# Mutating a nanobody against a DUF3303 protein

The target is a DUF3303 domain-containing protein from Syntrophoarchaeum.

Target sequence: MRRSETLINYINGGAVKYISRRDEMLFVIEISVAPERRDEIFERVKRWEFPEEVRTLAKVVKIGENAMILIVDVPDVSTLTKLTAPFSDIATFRISPALRWEDIKALMSGYNNPKTS

Starting nanobody, numbered sequentially along the chain: QVQLQESGGGLVQPGGSLRLSCAASGRPNRNYVMGWFRQAPGKGREFVASINYDGDDIDYTDSVKGRFTISRDNAKNTMYLQMNNLKPEDTATYYCARAFPLFGPFDESTVSHWGQGTQVTVSS

The predicted pose of the binder on its target:
């Protein structure tokens, strides 16, 4: 099934190439802290350097929970340890790999364009 | 640790201008917000201005709006405060500050790095 490849490739190629950084990995990180440890984590954050190679795309607080969600690009999985290890005794981390919607959309366009095999 | 060094303070007459600089050590870190606080004698330290890495999220305290301009040069890892039309109530020690505002606003309690301070005195 061959569709308007030129238009799709132009849109996907331009948008994906311009937004996506091929050597970076996207993760969703949920950070949970017990209420009684909140002051301690604030003090540690002051003595800690957020890793410069991490690019924070979004940061939100879960309403009604003592939890925060970060969406980050990192160069490798070991960079995640720089985020988690300094707090591993007082915080719980749930980490999921992720893809941007545009990256999934580009991949699905390849499935809908079976011109090669 | 990142170190912050202020410069550009001094004595100036009312209506005058000064430009403060804050050089940060090391490589720029886009995850941090930088800003200025000031402390007059016998007073608490108060927020003056802040700027994010990209320079598109800037805040000022009301008493300096229209007179002060914050900016940054990421290639030099340096932040600036242009202070125009200075008034005697602007007399204070000015501190450079840096924070990753993880769980709170950019204020004295969330700042992780402070400079040593530079004195600004506005007097006739």
């Amino acid at each position: 099934m061959r569709r308007s490849e030129t238009l799709i490739n132009y849109i996907n190629g331009g948008a994906v190439k311009y937004i996506s950084r091929r050597d970076e990995m996207l993760f969703v990180i949920e950070i949970s802290v017990a209420p009684e440890r909140r002051d301690e984590i604030f003090e540690r954050v002051k003595r800690w350097e957020f890793p410069e190679e991490v690019r924070t795309l979004a940061k939100v607080v879960k309403i009604g929970e003592n939890a925060m969600i970060l969406i980050v690009d990192v160069p490798d999985v070991s960079t995640l340890t720089k985020l988690t290890a300094p707090f591993s005794d007082i915080a719980t981390f749930r980490i999921s790999p992720a893809l941007r919607w545009e990256d999934i959309k580009a991949l699905m366009s390849g499935y809908n364009n079976p011109k090669t095999s | 640790q990142v170190q912050l060094q202020e410069s550009g303070g001094g004595l100036v007459q009312p209506g005058g201008s000064l430009r403060l600089s804050c050089a940060a050590s090391g490589r720029p870190n886009r995850n941090y917000v930088m800003g200025w606080f000031r402390q007059a004698p016998g007073k608490g330290r108060e927020f003056v201005a802040s700027i994010n890495y990209d320079g598109d999220d800037i805040d000022y305290t009301d008493s300096v709006k229209g007179r002060f301009t914050i900016s940054r040069d990421n290639a030099k890892n340096t932040m600036y405060l242009q202070m125009n039309n200075l008034k005697p109530e602007d007399t204070a020690t000015y501190y450079c500050a840096r924070a990753f505002p993880l769980f709170g606003p950019f204020d004295e309690s969330t700042v992780s790095h402070w400079g040593q301070g530079t004195q600004v005195t506005v007097s006739s």

All structures and binding effects here are computed, and none has been checked by experiment.

## 1. N29S and Y32F

In the nanobody's CDR1 loop, Asn29 hydrogen-bonds to target Glu49 and the Phe50 backbone, and rests against Glu52. Tyr32 lies against target Glu49 and Phe50 and bonds to the Trp48 and Phe50 backbones.

Mutating both brings a large predicted loss, leaving no reliable pose. Serine is shorter than asparagine and phenylalanine lacks tyrosine's hydroxyl, so either could break bonds to this target loop.

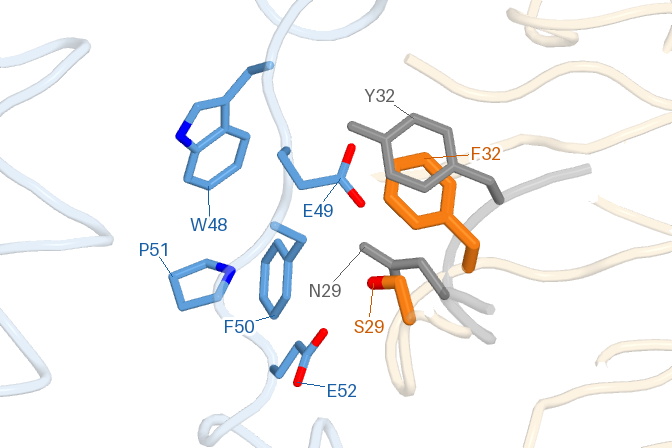
N29S and Y32F beside target Trp48 through Glu52, with old side chains gray, new ones orange and target residues blue. In every panel, a dashed line is a polar contact in that particular model; the description keeps to bonds found in a majority of the models.

## 2. N31L and F103L

Binder Asn31 touches target Phe50 and hydrogen-bonds to the Pro51 and Val54 backbones. Phe103, in CDR3, sits against target Phe42 and Met68.

The predicted effect is strongly negative, and the binding position becomes uncertain. Leucine cannot supply the amide's hydrogen bonds and offers less hydrophobic surface than phenylalanine; either could be responsible.

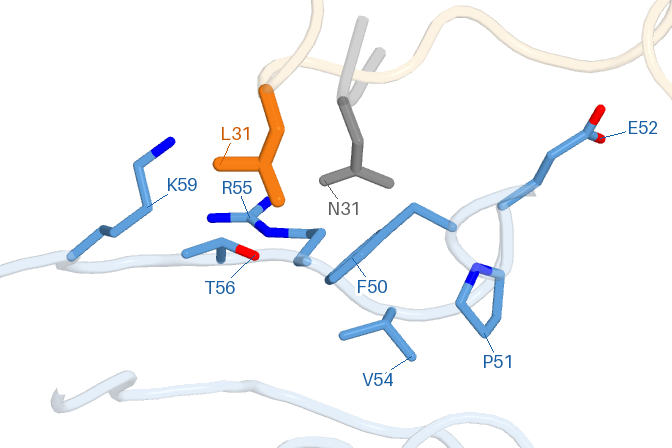
N31L near target Phe50, Pro51 and Val54.

## 3. F100Q and V111L

Within CDR3, Phe100 leans on target Phe50, while Val111 only grazes target Lys46.

The pair is predicted to be harmless but no real help, and is set aside. Gln100 contacts target Val45 and Phe50, and Leu111 stays peripheral. Position 100 apparently does not need an aromatic ring.

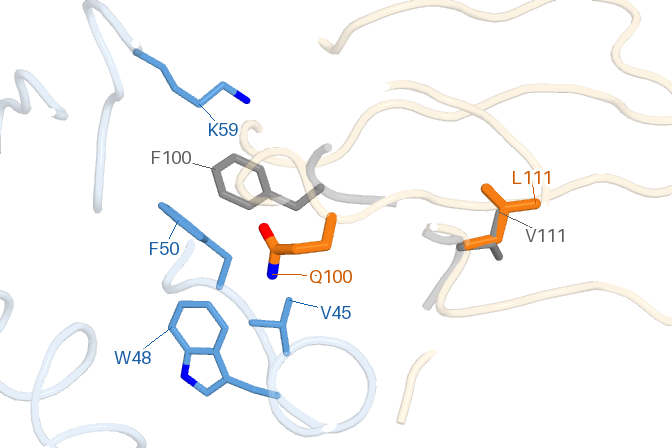
F100Q and V111L with target Val45, Trp48, Phe50 and Lys59.

## 4. F100N and S109N

This mutant also replaces binder Phe100, the neighbor of target Phe50, along with Ser109, whose backbone hydrogen-bonds to target Lys46.

The result is a predicted gain, and it becomes the working design. Both asparagines only brush the target, and the Lys46 bond disappears. However, binder Pro101 now meets target Phe50, and Leu102 leaves target Met68 for Trp48 and Phe50. The benefit may come from CDR3 settling differently against these aromatics.

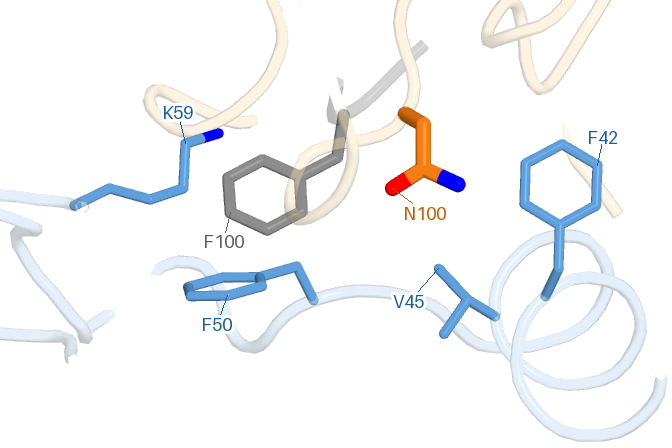
F100N near target Phe42, Val45, Phe50 and Lys59.

## 5. N100R and F103V

Binder Asn100 lightly contacts target Phe42 and Val45, while Phe103 covers a hydrophobic patch of target Ile41, Phe42, Val45 and Met68.

This mutant is predicted to be very harmful and finds no dependable pose. Valine may be too small to cover the patch, though a long, charged arginine could also disrupt it.

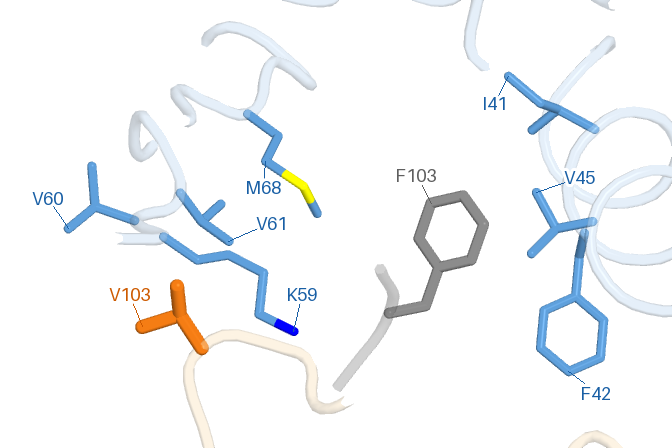
F103V near target Ile41, Phe42, Val45 and Met68.

## 6. Y32N and S112R

Binder Tyr32 grips the target's Trp48–Phe50 stretch, and Ser112 in CDR3 rests against target Lys46.

A large predicted loss follows, and the nanobody shifts. Asn32 makes no lasting contact, binder Asn29 loses its hydrogen bonds, and Arg27 loses its salt bridge to target Glu52. New salt bridges, from Arg112 to target Glu49 and Arg98 to target Glu52, apparently cannot compensate.

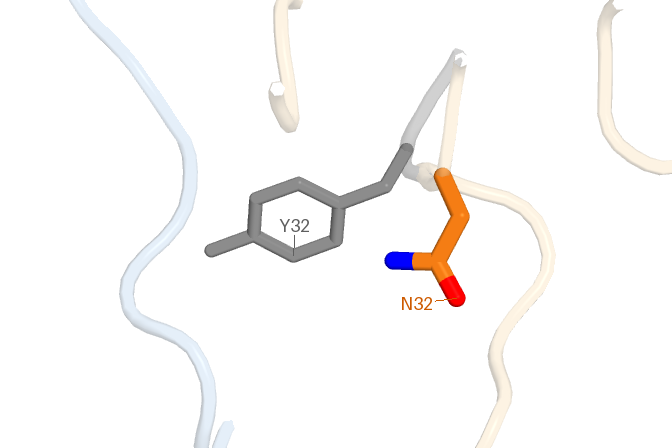
Close-up of Y32N, with no target residues drawn.

## 7. N100V and T110F

Asn100 and Thr110 of CDR3 both skim target Phe42, with Asn100 also near Val45.

The predicted effect is about neutral, so the working design stands. Val100 gains contact with target Phe50, and Phe110 with Phe42. Meanwhile binder Pro101, Leu102 and Phe103 lose target Phe50, Trp48 and Met68, respectively. The added hydrophobic surface seems to trade one set of contacts for another.

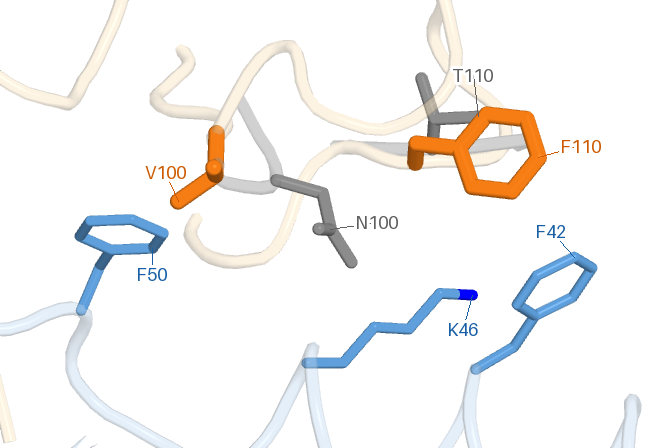
N100V and T110F with target Phe42, Lys46 and Phe50.

## 8. N31M and R98N

Binder Asn31 bonds to the target backbone at Pro51 and Val54, and Arg98 in CDR3 forms a salt bridge with target Glu49.

Together these mutations are predicted to be very harmful, with no convincing complex. Methionine lacks the hydrogen-bonding amide and asparagine lacks the charge, so two polar anchors are probably lost at once.

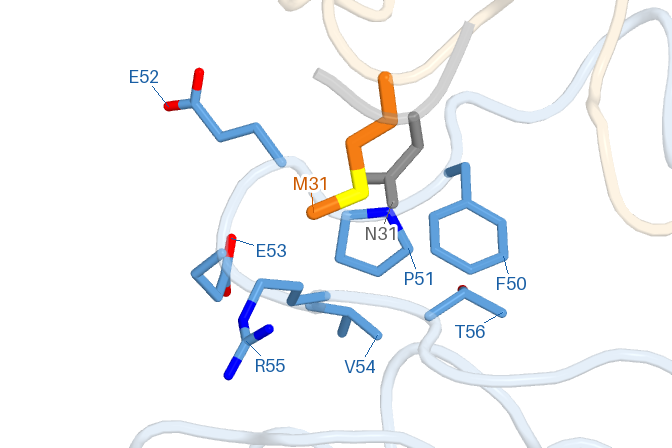
N31M beside target Phe50 through Thr56.

## 9. N29H and L102Y

Binder Asn29 bonds to target Glu49 and Phe50, while Leu102 nestles among target Val45, Trp48, Phe50 and Leu70.

The predicted loss is large, and no pose can be trusted. Tyrosine may be too bulky or polar for that hydrophobic site, or histidine may miss the geometry of asparagine's bonds.

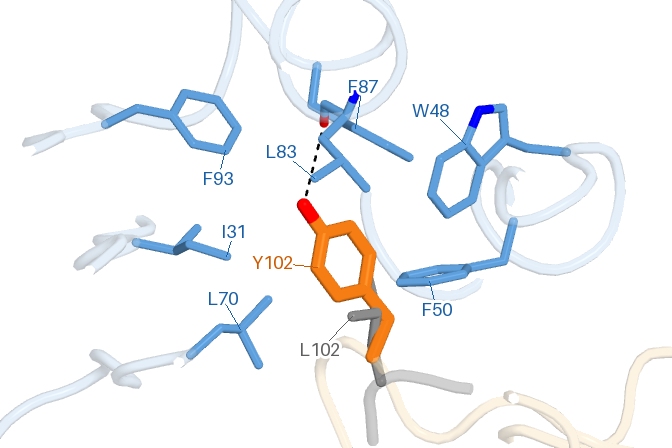
L102Y near target Trp48, Phe50 and Leu70.

## 10. N29Y and N31L

These mutations replace both CDR1 asparagines, which hydrogen-bond along the target loop from Glu49 to Val54.

The predicted effect is sharply negative, without a credible docked structure. Exposed backbone needs well-placed polar partners, which a bulky ring and a hydrocarbon side chain probably fail to provide.

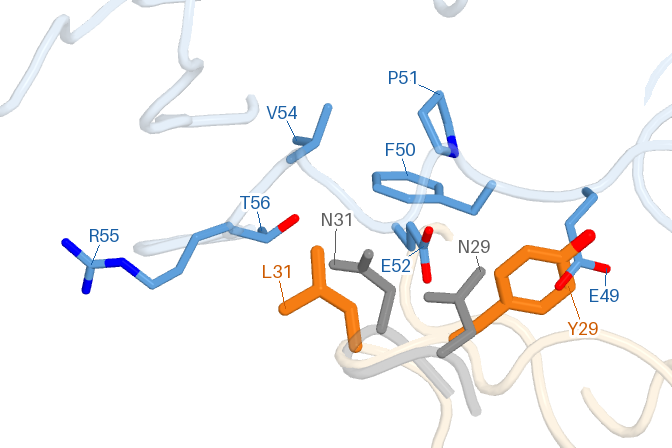
N29Y and N31L near target Glu49, Phe50, Pro51 and Val54.

## 11. P101F and P105G

Binder Pro101 touches target Phe50 and hydrogen-bonds through its backbone to target Lys59. Pro105, also in CDR3, has no persistent target contact.

This pair is predicted to be helpful and joins the working design. Phe101 keeps the backbone bond and spreads across target Phe50, Thr56 and Lys59, while Gly105 makes no lasting contact. Binder Asn109 gains a backbone bond to target Lys46 and Arg30 meets target Arg55, though Leu102 leaves target Trp48. The ring's broader contact is a plausible cause, but glycine's flexibility could also contribute.

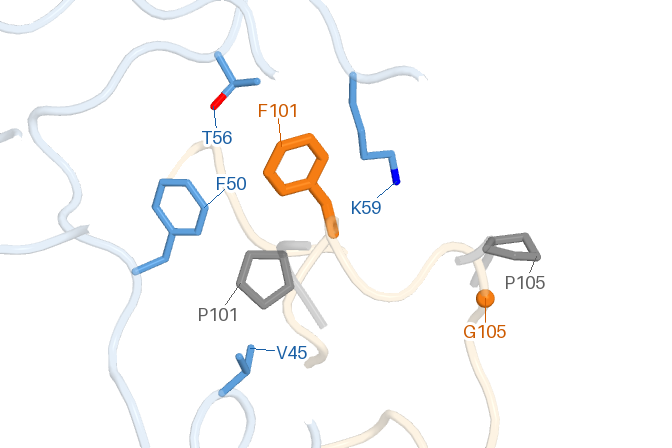
P101F and P105G with target Val45, Phe50, Thr56 and Lys59.

## 12. Y32R and R98L

Binder Tyr32 and Arg98 converge on target Glu49, the first lying against it and the second pairing with its charge.

Changing them gives a large predicted loss and an unresolved pose. Moving the positive charge to position 32 apparently cannot replace the combination of ring, backbone bonds and salt bridge.

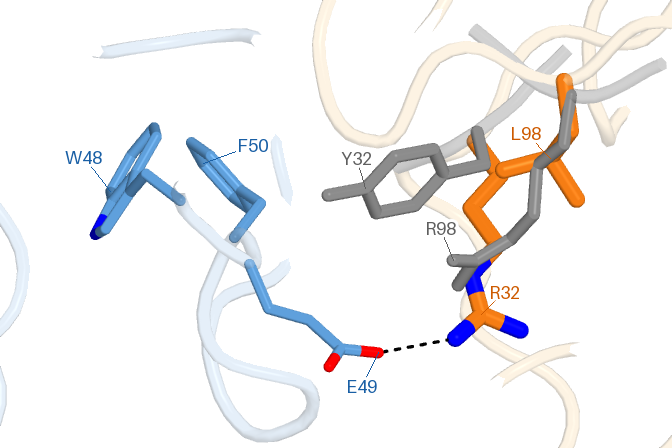
Y32R and R98L beside target Trp48, Glu49 and Phe50.

## 13. P28E and N29Y

In CDR1, Pro28 just reaches target Glu52, and Asn29 bonds to target Glu49 and Phe50.

The mutant is predicted to be very harmful, with no well-defined placement. Tyrosine probably disrupts the asparagine's bonds, and the added negative charge may be repelled by the target's glutamates.

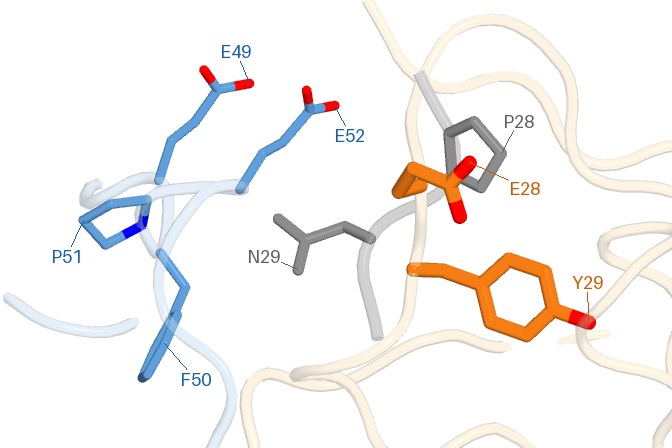
P28E and N29Y beside target Glu49 through Glu52.

## 14. N31S and F101I

Binder Asn31 hydrogen-bonds to target Thr56 and the Pro51 and Val54 backbones. Phe101 covers target Phe50, Thr56 and Lys59.

The predicted effect is strongly negative. Ser31 still touches target Phe50 but loses those hydrogen bonds, and Ile101 keeps only its backbone bond to Lys59. Earlier working designs managed without a ring at 101, which makes the asparagine the likelier culprit.

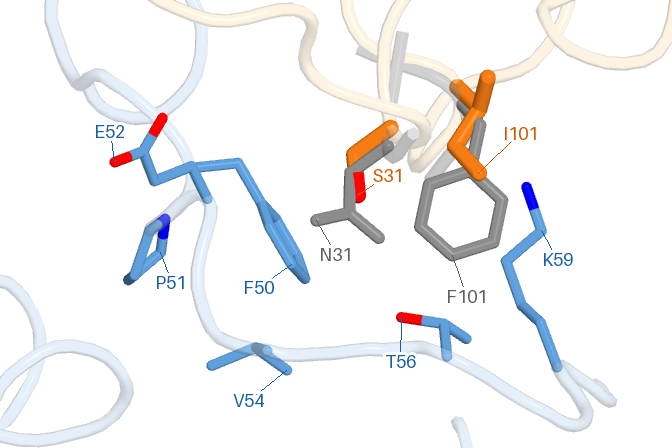
N31S and F101I near target Phe50, Pro51, Val54, Thr56 and Lys59.

## 15. G104M and N109D

In CDR3, Gly104 grazes target Lys59, and the Asn109 backbone bonds to target Lys46.

A predicted gain makes this the working design. Met104 has no stable target contact, Asp109 keeps the backbone bond, and binder Arg27 now rests against target Glu52. The contacts do not explain the gain well, although aspartate's charge may suit the nearby lysine.

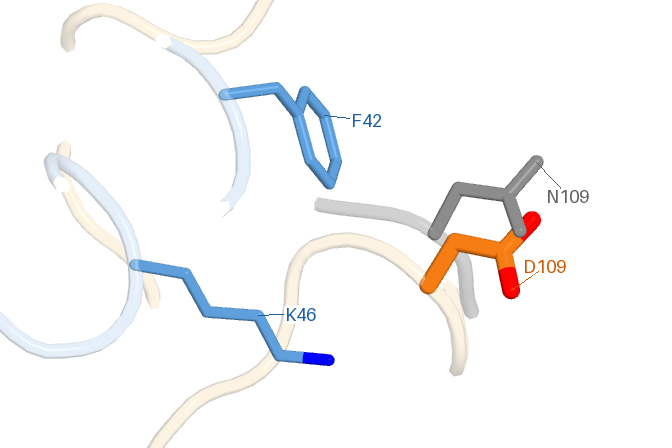
N109D beside target Phe42 and Lys46.

## The resulting design

The best design carries F100N, P101F, G104M, P105G and S109D, all in CDR3. It shows a large predicted gain over the start, with a confidently modeled interface.

Final sequence: QVQLQESGGGLVQPGGSLRLSCAASGRPNRNYVMGWFRQAPGKGREFVASINYDGDDIDYTDSVKGRFTISRDNAKNTMYLQMNNLKPEDTATYYCARANFLFMGFDEDTVSHWGQGTQVTVSS

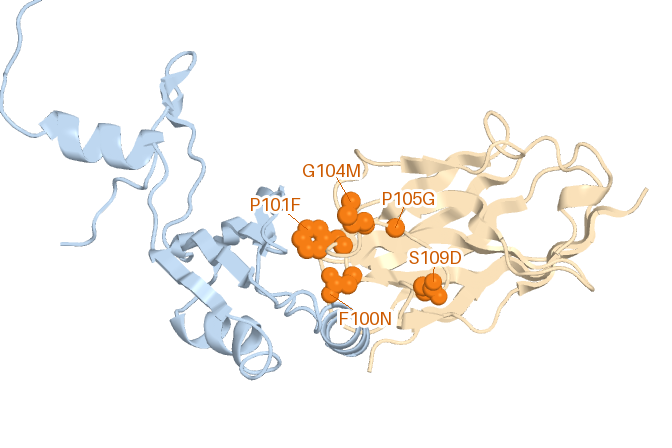
The final complex, with the target pale blue, the nanobody pale orange and mutated side chains as orange spheres.

## What this target wants

Along the target's Trp48–Val54 loop, the predictions favor precise polar partners: binder Asn29, Asn31 and Tyr32 for the exposed backbone, and Arg98 for Glu49. Every mutant altering one of these brought a large predicted loss, though mutations always came in pairs, so individual contributions remain uncertain.

For the hydrophobic surface around target Phe42, Val45, Phe50 and Met68, they favor Phe101, Leu102 and Phe103 in the binder. Position 100 accepts several uncharged side chains, and aspartate at 109 appears compatible with target Lys46.

The predictions argue against replacing the CDR1 amides or tyrosine, removing the charge at 98, shrinking Phe103 or enlarging Leu102 to tyrosine. They also suggest that a new salt bridge or hydrophobic contact offers little when it displaces existing ones.